# Nanobody design against the flagellar protein FliT

The target is FliT, a flagellar protein from Gammaproteobacteria. The site is a largely helical surface in its N-terminal half, where charged side chains mix with hydrophobic ones.

Target sequence: MNASTGWEPQIKQFRLLSMEMLELAQAGEWETVTEWEVKRRVLLDELFQAPLPVEFAPLLKDAVEITLANDAQVQELARTEMNKLSDKLRALRQGRRALSAYHDS

Starting nanobody (VHH): QVKLEESGGGLVQAGGSLRLSCAASGSISDIHAMGWFRQAPGKEREFVADILRRSGSTYYADSVKGRFTIYRDNYKNTVYLQMNSLKPEDTAVYYCNAWIFREVQQYWGQGTQVTVSS

The predicted pose of the binder on its target:
């Protein structure tokens, strides 16, 4: 933990990024979701370089619980979007094959 | 560059109410979240509440839940903290802060004193 940054501001930023990621996913802003995920991962790596002081455990617990709940929703939104794209690609590939057979005939 | 300007502090009796304001100026389109911290004499600065600029989603410290309400204006450049049922323990300098997630950067105001007498 970087002592000059402080525990509470870092835990707050972690929670805020997690909340914003869900809002962005719901808005379909997936590139920005990826950007925030990278920033959050860097923040988590920094946060856990030192032992967590006991007075901040409840705050971190809350942040983690919010993050896990929000990430589950983000993952479901991502899975749904990937299924839609996979269906569209399959339909396009089937259509291209049909057109190629038609034109060759 | 973001500048934050707090107002609304003062002296109030226990059980009373105050509303703090924080106006942001400068590069405000870059702000993703705004909030409040407080610092009592001899204590560490502690989180009070924050609000996401885009969605208006809020989060509160346990010590103020049900008594304090954070909200923003329609342009999302001024944030308010409505403080009800004030206790002497709420006495502190209240600092506004703002976050820019792209730079992992935060800005602080100069603070406004809230004093709650018994």
């Amino acid at each position: 933990m970087n002592a000059s940054t402080g525990w509470e501001p870092q835990i707050k930023q972690f929670r805020l990024l997690s909340m914003e990621m869900l809002e962005l996913a719901q808005a379909g802003e997936w590139e920005t979701v990826t950007e925030w995920e990278v920033k959050r991962r860097v923040l988590l790596d920094e946060l856990f370089q030192a032992p967590l002081p006991v007075e901040f455990a409840p705050l971190l617990k809350d942040a983690v619980e919010i993050t896990l709940a929000n990430d589950a929703q983000v993952q479901e939104l991502a899975r749904t979007e990937m299924n839609k794209l996979s269906d569209k690609l399959r339909a396009l590939r089937q259509g291209r094959r049909a057109l190629s057979a038609y034109h060759d005939s | 560059q973001v500048k934050l300007e707090e107002s609304g502090g003062g002296l109030v009796q226990a059980g009373g109410s105050l509303r703090l304001s924080c106006a942001a100026s400068g590069s405000i389109s870059d702000i993703h979240a705004m909030g409040w911290f407080r610092q009592a004499p001899g204590k560490e600065r502690e989180f009070v509440a924050d609000i996401l600029r885009r969605s208006g989603s809020t989060y509160y410290a346990d010590s103020v839940k049900g008594r304090f309400t954070i909200y923003r204006d329609n342009y999302k450049n001024t944030v308010y903290l409505q403080m009800n049922s004030l206790k002497p323990e709420d006495t502190a300098v209240y600092y506004c802060n703002a976050w820019i997630f792209r730079e992992v950067q935060q800005y602080w105001g100069q603070g406004t004193q809230v004093t709650v007498s018994s």

All structures and binding effects here are computed, not measured. Numbering runs sequentially along each chain and follows no antibody scheme. Each mutant is made from the parent sequence, the best design so far, and its changes are kept only if it is predicted to bind better.

## 1. Arg102Tyr

The Arg102Tyr mutant's predicted affinity sinks below that of the parent sequence. In CDR3, Arg102 forms a salt bridge with target Glu35, rests on Trp36 and hydrogen-bonds through its backbone to Lys39. Tyrosine only leans on target Lys39, and some framework packing also goes. Losing the charge pair is a likely cost.

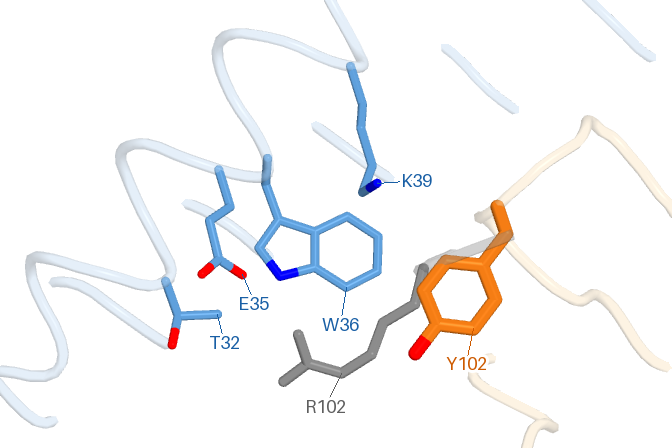
Arg102Tyr near target Glu35, Trp36 and Lys39, with the old side chain gray, the new one orange and target residues blue. The close-ups each come from a single predicted structure, whose polar contacts are dashed; some don't hold up in repeat predictions, and the text doesn't count them.

## 2. Asp50Asn, Ser57Gly, Arg102Phe

Together, Asp50Asn, Ser57Gly and Arg102Phe sharply reduce predicted binding. No reliable pose emerges. The mutant gives up the charges that pair CDR2's Asp50 with target Arg15 and Arg102 with target Glu35, while Ser57 only grazes the target. The blame cannot be assigned to any one change.

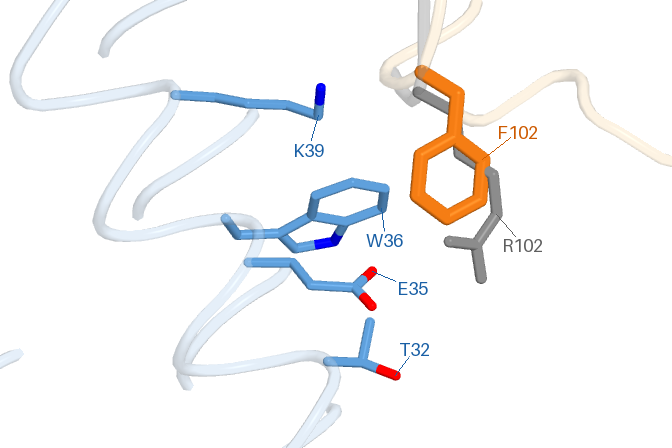
Arg102Phe, laid onto the parent's pose, near target Glu35, Trp36 and Lys39.

## 3. Ser57Gln

Against the parent sequence, Ser57Gln loses on predicted affinity. Ser57 in CDR2 brushes target Met19 and Glu23, and the longer glutamine settles against Met19. The contacts do not explain the loss.

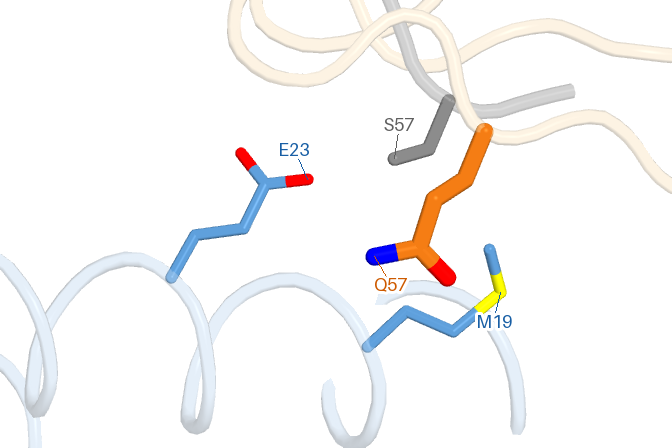
Ser57Gln near target Met19 and Glu23.

## 4. Leu52Ile

Modelled binding moves downward after Leu52Ile. Both side chains lie against target Met19, but the binder's Arg102 loses its bonds to target Glu35 and Lys39. Branching closer to the backbone may shift how CDR2 sits, with effects that reach CDR3.

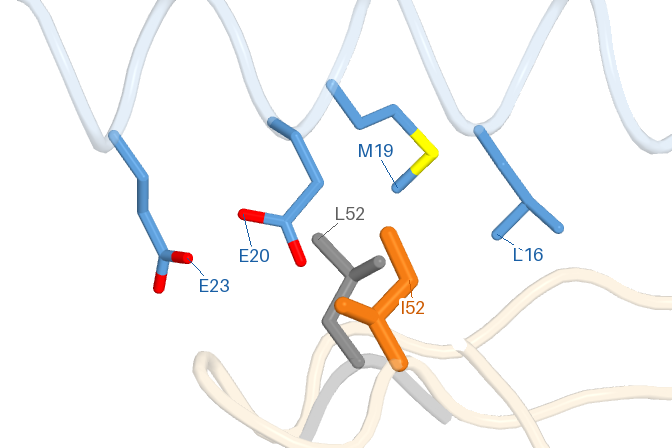
Leu52Ile near target Leu16, Met19, Glu20 and Glu23.

## 5. Val104Ser

The Val104Ser mutant is predicted to perform worse than the parent sequence. This CDR3 position trades packing on target Lys39 for a hydrogen bond to Gln13. The binder's Leu52 gains contact with target Glu20, but its Phe47 and Trp99 lose some packing. In this background, the gains apparently do not cover the losses.

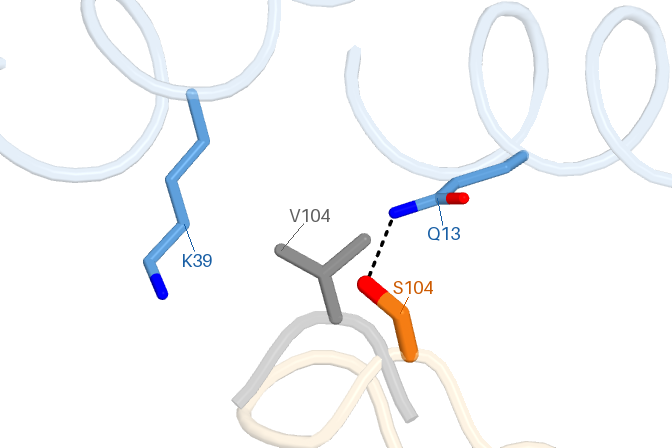
Val104Ser near target Gln13 and Lys39.

## 6. Arg54Val

Predicted affinity falls far below the parent's with Arg54Val. Arg54 in CDR2 only skims target Glu20, Leu24, Ala27 and Glu29, yet the valine mutant has no dependable pose. A long, positive side chain may matter beside these glutamates even without a steady salt bridge.

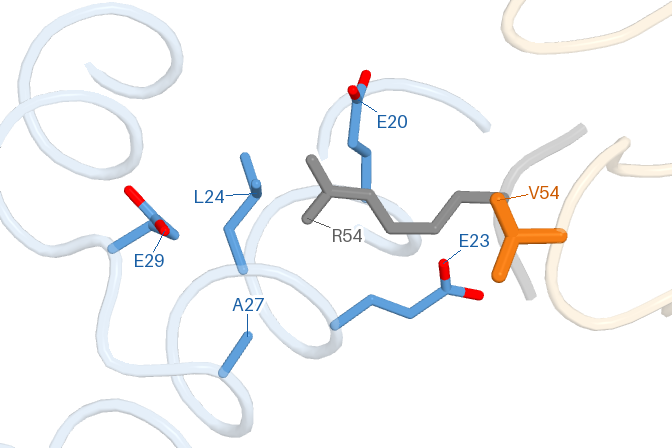
Arg54Val near target Glu20, Glu23, Leu24, Ala27 and Glu29.

## 7. His32Asp

The computed effect of His32Asp is a large drop in binding. His32 in CDR1 sits against target Trp36, whereas the mutant cannot be placed with confidence. Aspartate removes the ring and brings negative charge near target Glu20, so repulsion is a plausible cause.

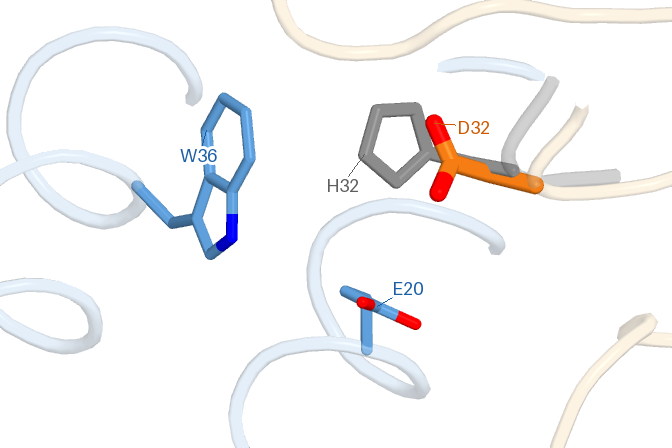
His32Asp near target Glu20 and Trp36.

## 8. Asp50His, Leu52Trp, Ser55Tyr

Combining Asp50His, Leu52Trp and Ser55Tyr loses to the parent sequence on predicted affinity. The nanobody adopts a different pose, and these CDR2 positions leave target Arg15, Met19 and Glu23. His50 meets target Asp45, Trp52 lies on Leu44, Asp45 and Phe48 and hydrogen-bonds to Asp45, and Tyr55 finds no stable partner. The rings may collectively be too bulky for the original fit.

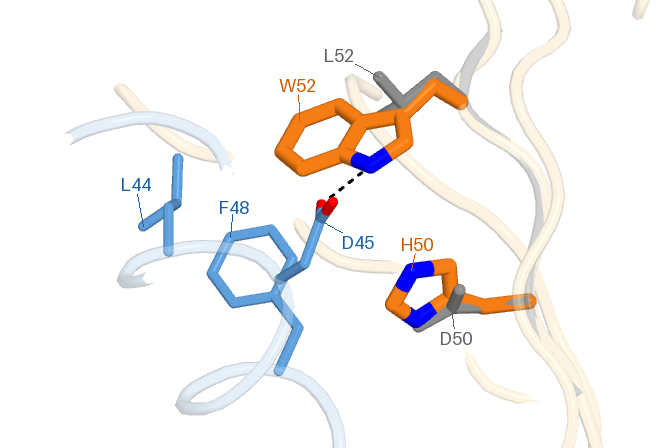
Leu52Trp and Asp50His near target Leu44, Asp45 and Phe48, with the parent laid onto the new pose.

## 9. Phe101Tyr

Phe101Tyr moves modelled binding downward. Phe101 in CDR3 fills a mostly hydrophobic patch formed by target Leu16, Leu17, Glu20 and Trp36. Tyrosine keeps only Trp36, and the binder's neighbouring Arg102 loses its salt bridge. The added hydroxyl is probably too large or too polar for this space.

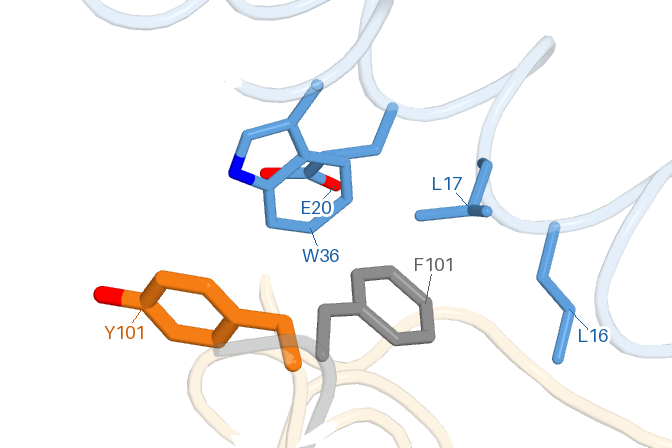
Phe101Tyr near target Leu16, Leu17, Glu20 and Trp36.

## 10. Asp50Glu, Ser55Glu, Phe101His

With Asp50Glu, Ser55Glu and Phe101His, the nanobody is expected to perform far worse than the parent sequence. No convincing pose is found. The changes lengthen the partner of target Arg15, put an acid beside target Glu23 and offer a polar ring to the hydrophobic patch. Any of them could contribute.

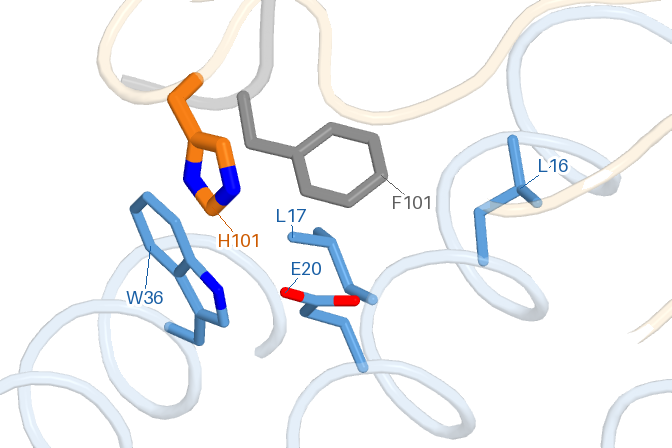
Phe101His, laid onto the parent's pose, near target Leu16, Leu17, Glu20 and Trp36.

## 11. Ser55Gly

The Ser55Gly mutant's predicted affinity rises above the parent's. Serine rests against target Glu23, while glycine hydrogen-bonds to it through the backbone. The binder's Leu52 gains packing on target Glu20 and Glu23, and Arg54 on Leu24, although framework Phe47 loses its contacts. A flexible residue with no side chain probably lets CDR2 lie closer to the helix. This mutant becomes the parent sequence.

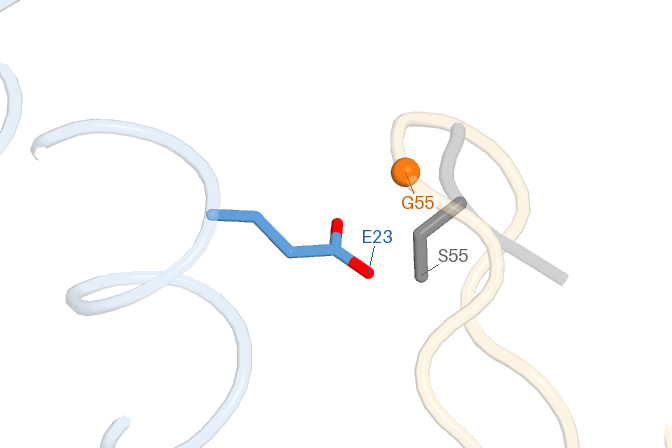
Ser55Gly near target Glu23.

## 12. Leu52His

Leu52His greatly reduces predicted binding. Leu52 now spans target Met19, Glu20 and Glu23, and histidine leaves no trustworthy pose. Since isoleucine also fares poorly, the position seems to need leucine's shape as well as its hydrophobicity.

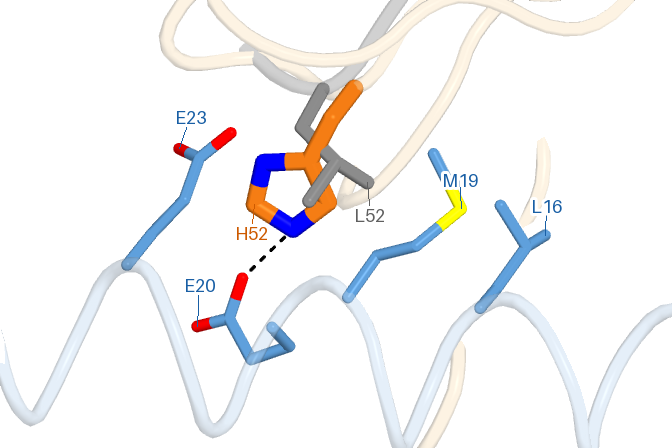
Leu52His near target Leu16, Met19, Glu20 and Glu23.

## 13. Phe101Leu

Against the parent sequence, Phe101Leu wins on predicted affinity. In the current parent, Phe101 reaches only target Trp36. Leucine covers Leu16, Leu17, Glu20 and Trp36 and adds a backbone hydrogen bond to Gln13. The binder's Arg54 also pairs with target Glu20, while Tyr59 and Trp99 hydrogen-bond to target Asp62 and Gln13, respectively. A smaller, more flexible hydrophobe appears to seat better, and this mutant becomes the parent sequence.

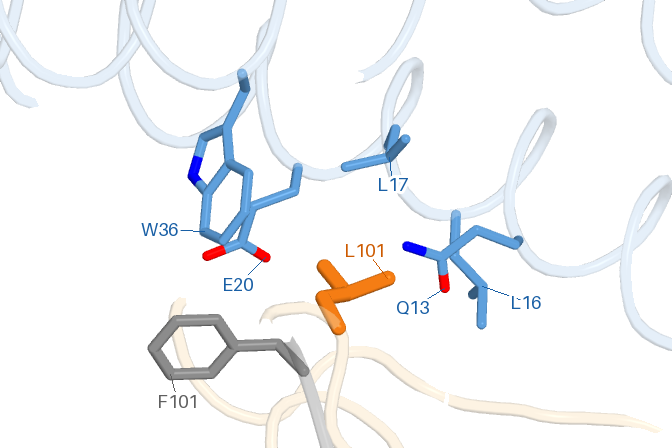
Phe101Leu near target Gln13, Leu16, Leu17, Glu20 and Trp36.

## 14. Asp50Tyr

Modelled binding moves steeply downward after Asp50Tyr. Asp50 forms a salt bridge with target Arg15, and with tyrosine the pose becomes uncertain. Lost charge and added bulk are both likely causes. The earlier losses involving this position also fit a preference for a short acid, though they include other changes.

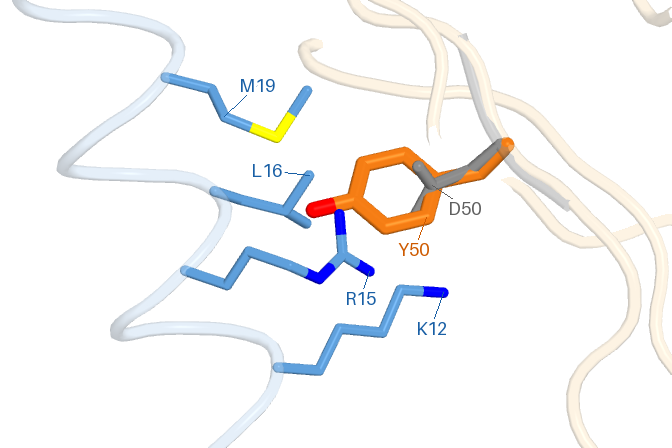
Asp50Tyr, laid onto the parent's pose, near target Lys12, Arg15, Leu16 and Met19.

## 15. Leu101Ala

Leu101Ala is predicted to perform worse than the parent sequence. Alanine keeps the backbone bond to target Gln13 and adds one to Lys39, but vacates the hydrophobic patch. The binder's Arg102 also loses its salt bridge to target Glu35. A methyl group is probably too small to fill the space.

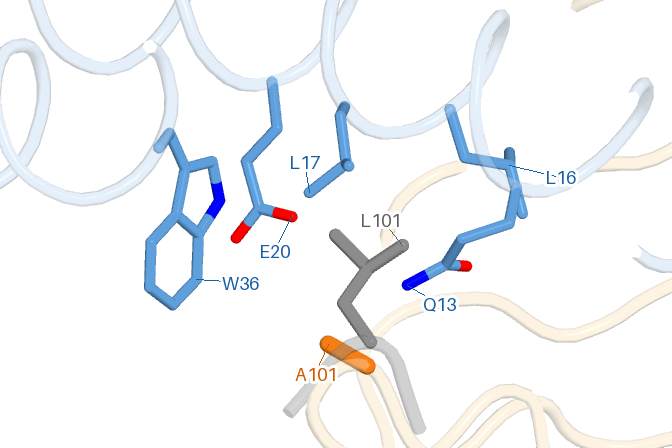
Leu101Ala near target Gln13, Leu16, Leu17, Glu20 and Trp36.

## 16. His32Asn, Val104Ser, Gln105Lys

With His32Asn, Val104Ser and Gln105Lys, predicted affinity climbs above the parent's. Position 32 exchanges packing on target Trp36 for a hydrogen bond to Glu20, an acid that suits a neutral amide better than it would aspartate. Ser104 hydrogen-bonds to target Gln13, which valine only rests on, and Arg102 regains its backbone bond to target Lys39. Neither residue at CDR3 position 105 makes lasting contact.

Val104Ser alone is unfavorable in an earlier parent, so its effect may depend on context, and no single change can take the credit. All three carry forward into the new parent sequence.

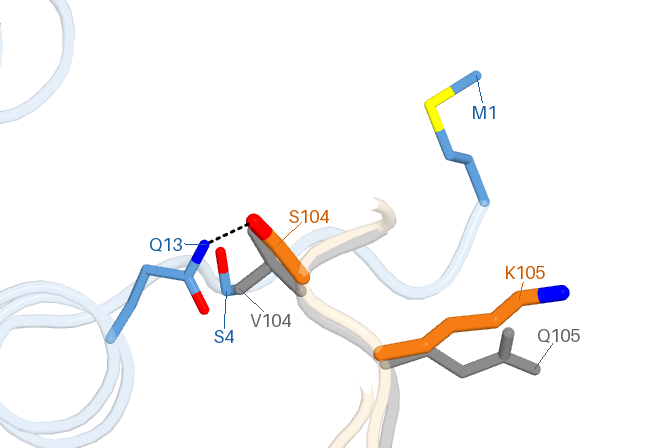
Val104Ser and Gln105Lys near target Met1, Ser4 and Gln13.

## 17. Asn97Lys

The computed effect of Asn97Lys is weaker binding. Asn97, at the base of CDR3, hydrogen-bonds to target Lys12. Lysine makes no steady contact, and the binder's Trp99 comes off target Pro9 and Lys12, although framework Phe37 and Phe47 gain packing on Lys12. Replacing a hydrogen-bond acceptor with a like charge probably accounts for the loss.

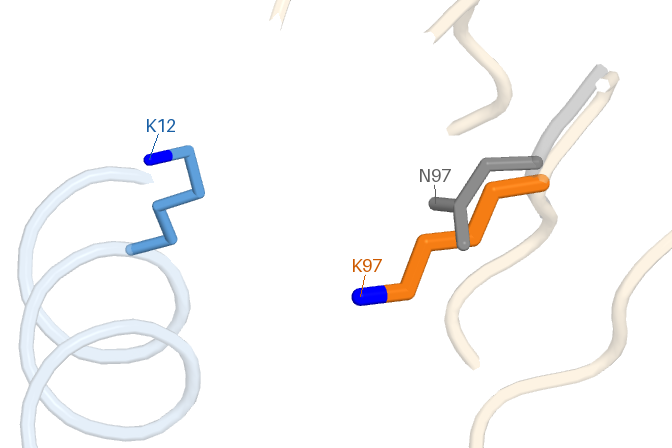
Asn97Lys near target Lys12.

## 18. Arg54Lys

Arg54Lys roughly ties with the parent sequence on predicted affinity. Arginine lies along target Glu23 and Leu24, while lysine keeps Leu24 and forms a salt bridge with Glu29. Given the valine result, length and positive charge seem to matter more than the exact end group. The parent keeps arginine.

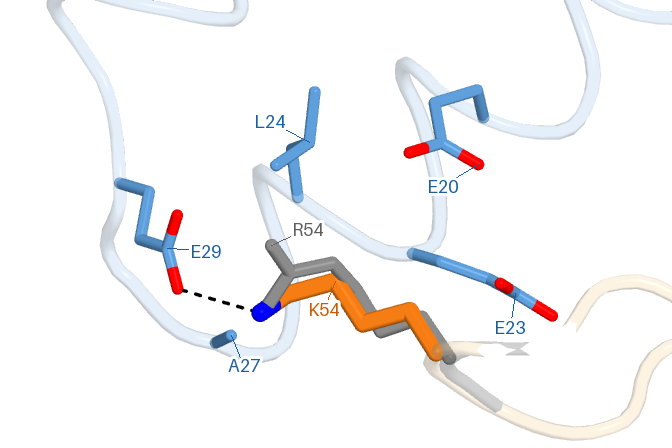
Arg54Lys near target Glu20, Glu23, Leu24, Ala27 and Glu29.

## 19. Leu101Ile

Modelled binding moves neither clearly up nor down after Leu101Ile. Isoleucine preserves the backbone bond to target Gln13 and the packing on Leu16, Leu17, Glu20 and Trp36, and also reaches Lys39. The patch appears to accept either branching pattern. The parent keeps leucine.

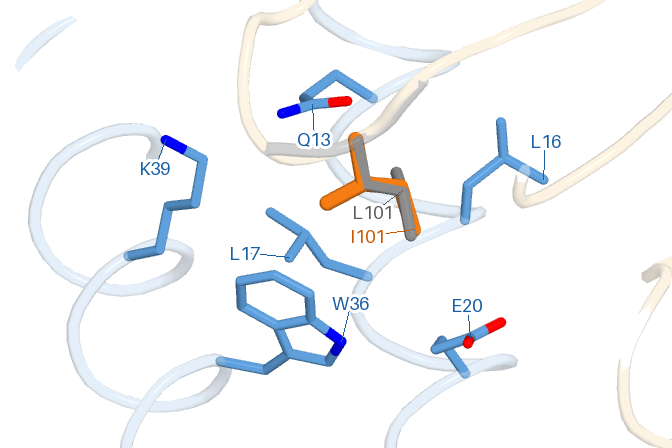
Leu101Ile near target Gln13, Leu16, Leu17, Glu20, Trp36 and Lys39.

## The best design

Mutant 16 is the best overall, carrying His32Asn, Ser55Gly, Phe101Leu, Val104Ser and Gln105Lys. It is predicted to bind far better than the starting nanobody, and its interface is modelled with confidence.

Final sequence: QVKLEESGGGLVQAGGSLRLSCAASGSISDINAMGWFRQAPGKEREFVADILRRGGSTYYADSVKGRFTIYRDNYKNTVYLQMNSLKPEDTAVYYCNAWILRESKQYWGQGTQVTVSS

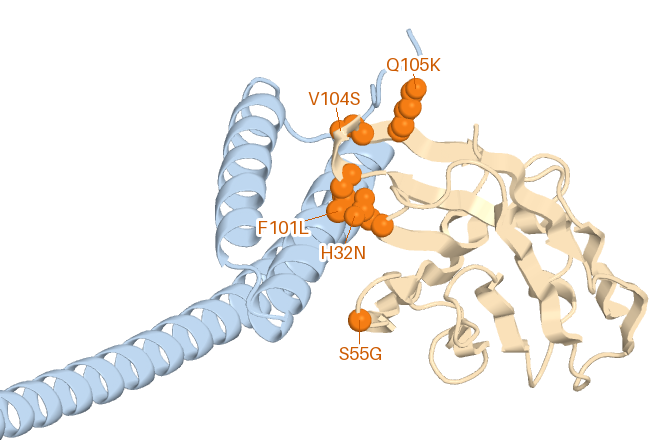
The final complex, with the target pale blue, the binder pale orange and side chains that differ from the start as orange spheres.

## What FliT wants from a binder

In CDR3, the predictions favor a medium-sized aliphatic residue, leucine or isoleucine, at position 101 against target Leu16, Leu17 and Trp36. Alanine, phenylalanine and tyrosine do less well. Around it, they favor keeping Asn97 for target Lys12 and Arg102 for target Glu35. The binder's Trp99 covers target Pro9, Lys12, Gln13 and Leu16, and its Tyr59 meets target Arg15, Asp62 and Ile66, but neither is tested by substitution.

In CDR2, they favor aspartate at 50 opposite target Arg15, leucine at 52 on target Met19, and a long basic residue at 54 near the target's glutamates. Glycine at 55 suits a close approach, with the backbone of binder residues 55 to 57 hydrogen-bonding to target Glu23. Neutral polar residues at 32 and 104 can bond to target Glu20 and Gln13, though they are favored only as a set with Lys105.

The predictions argue against an acid at 32, lysine at 97, rings at 50 or 52, glutamine at 57, and removing the charges at 50, 54 or 102.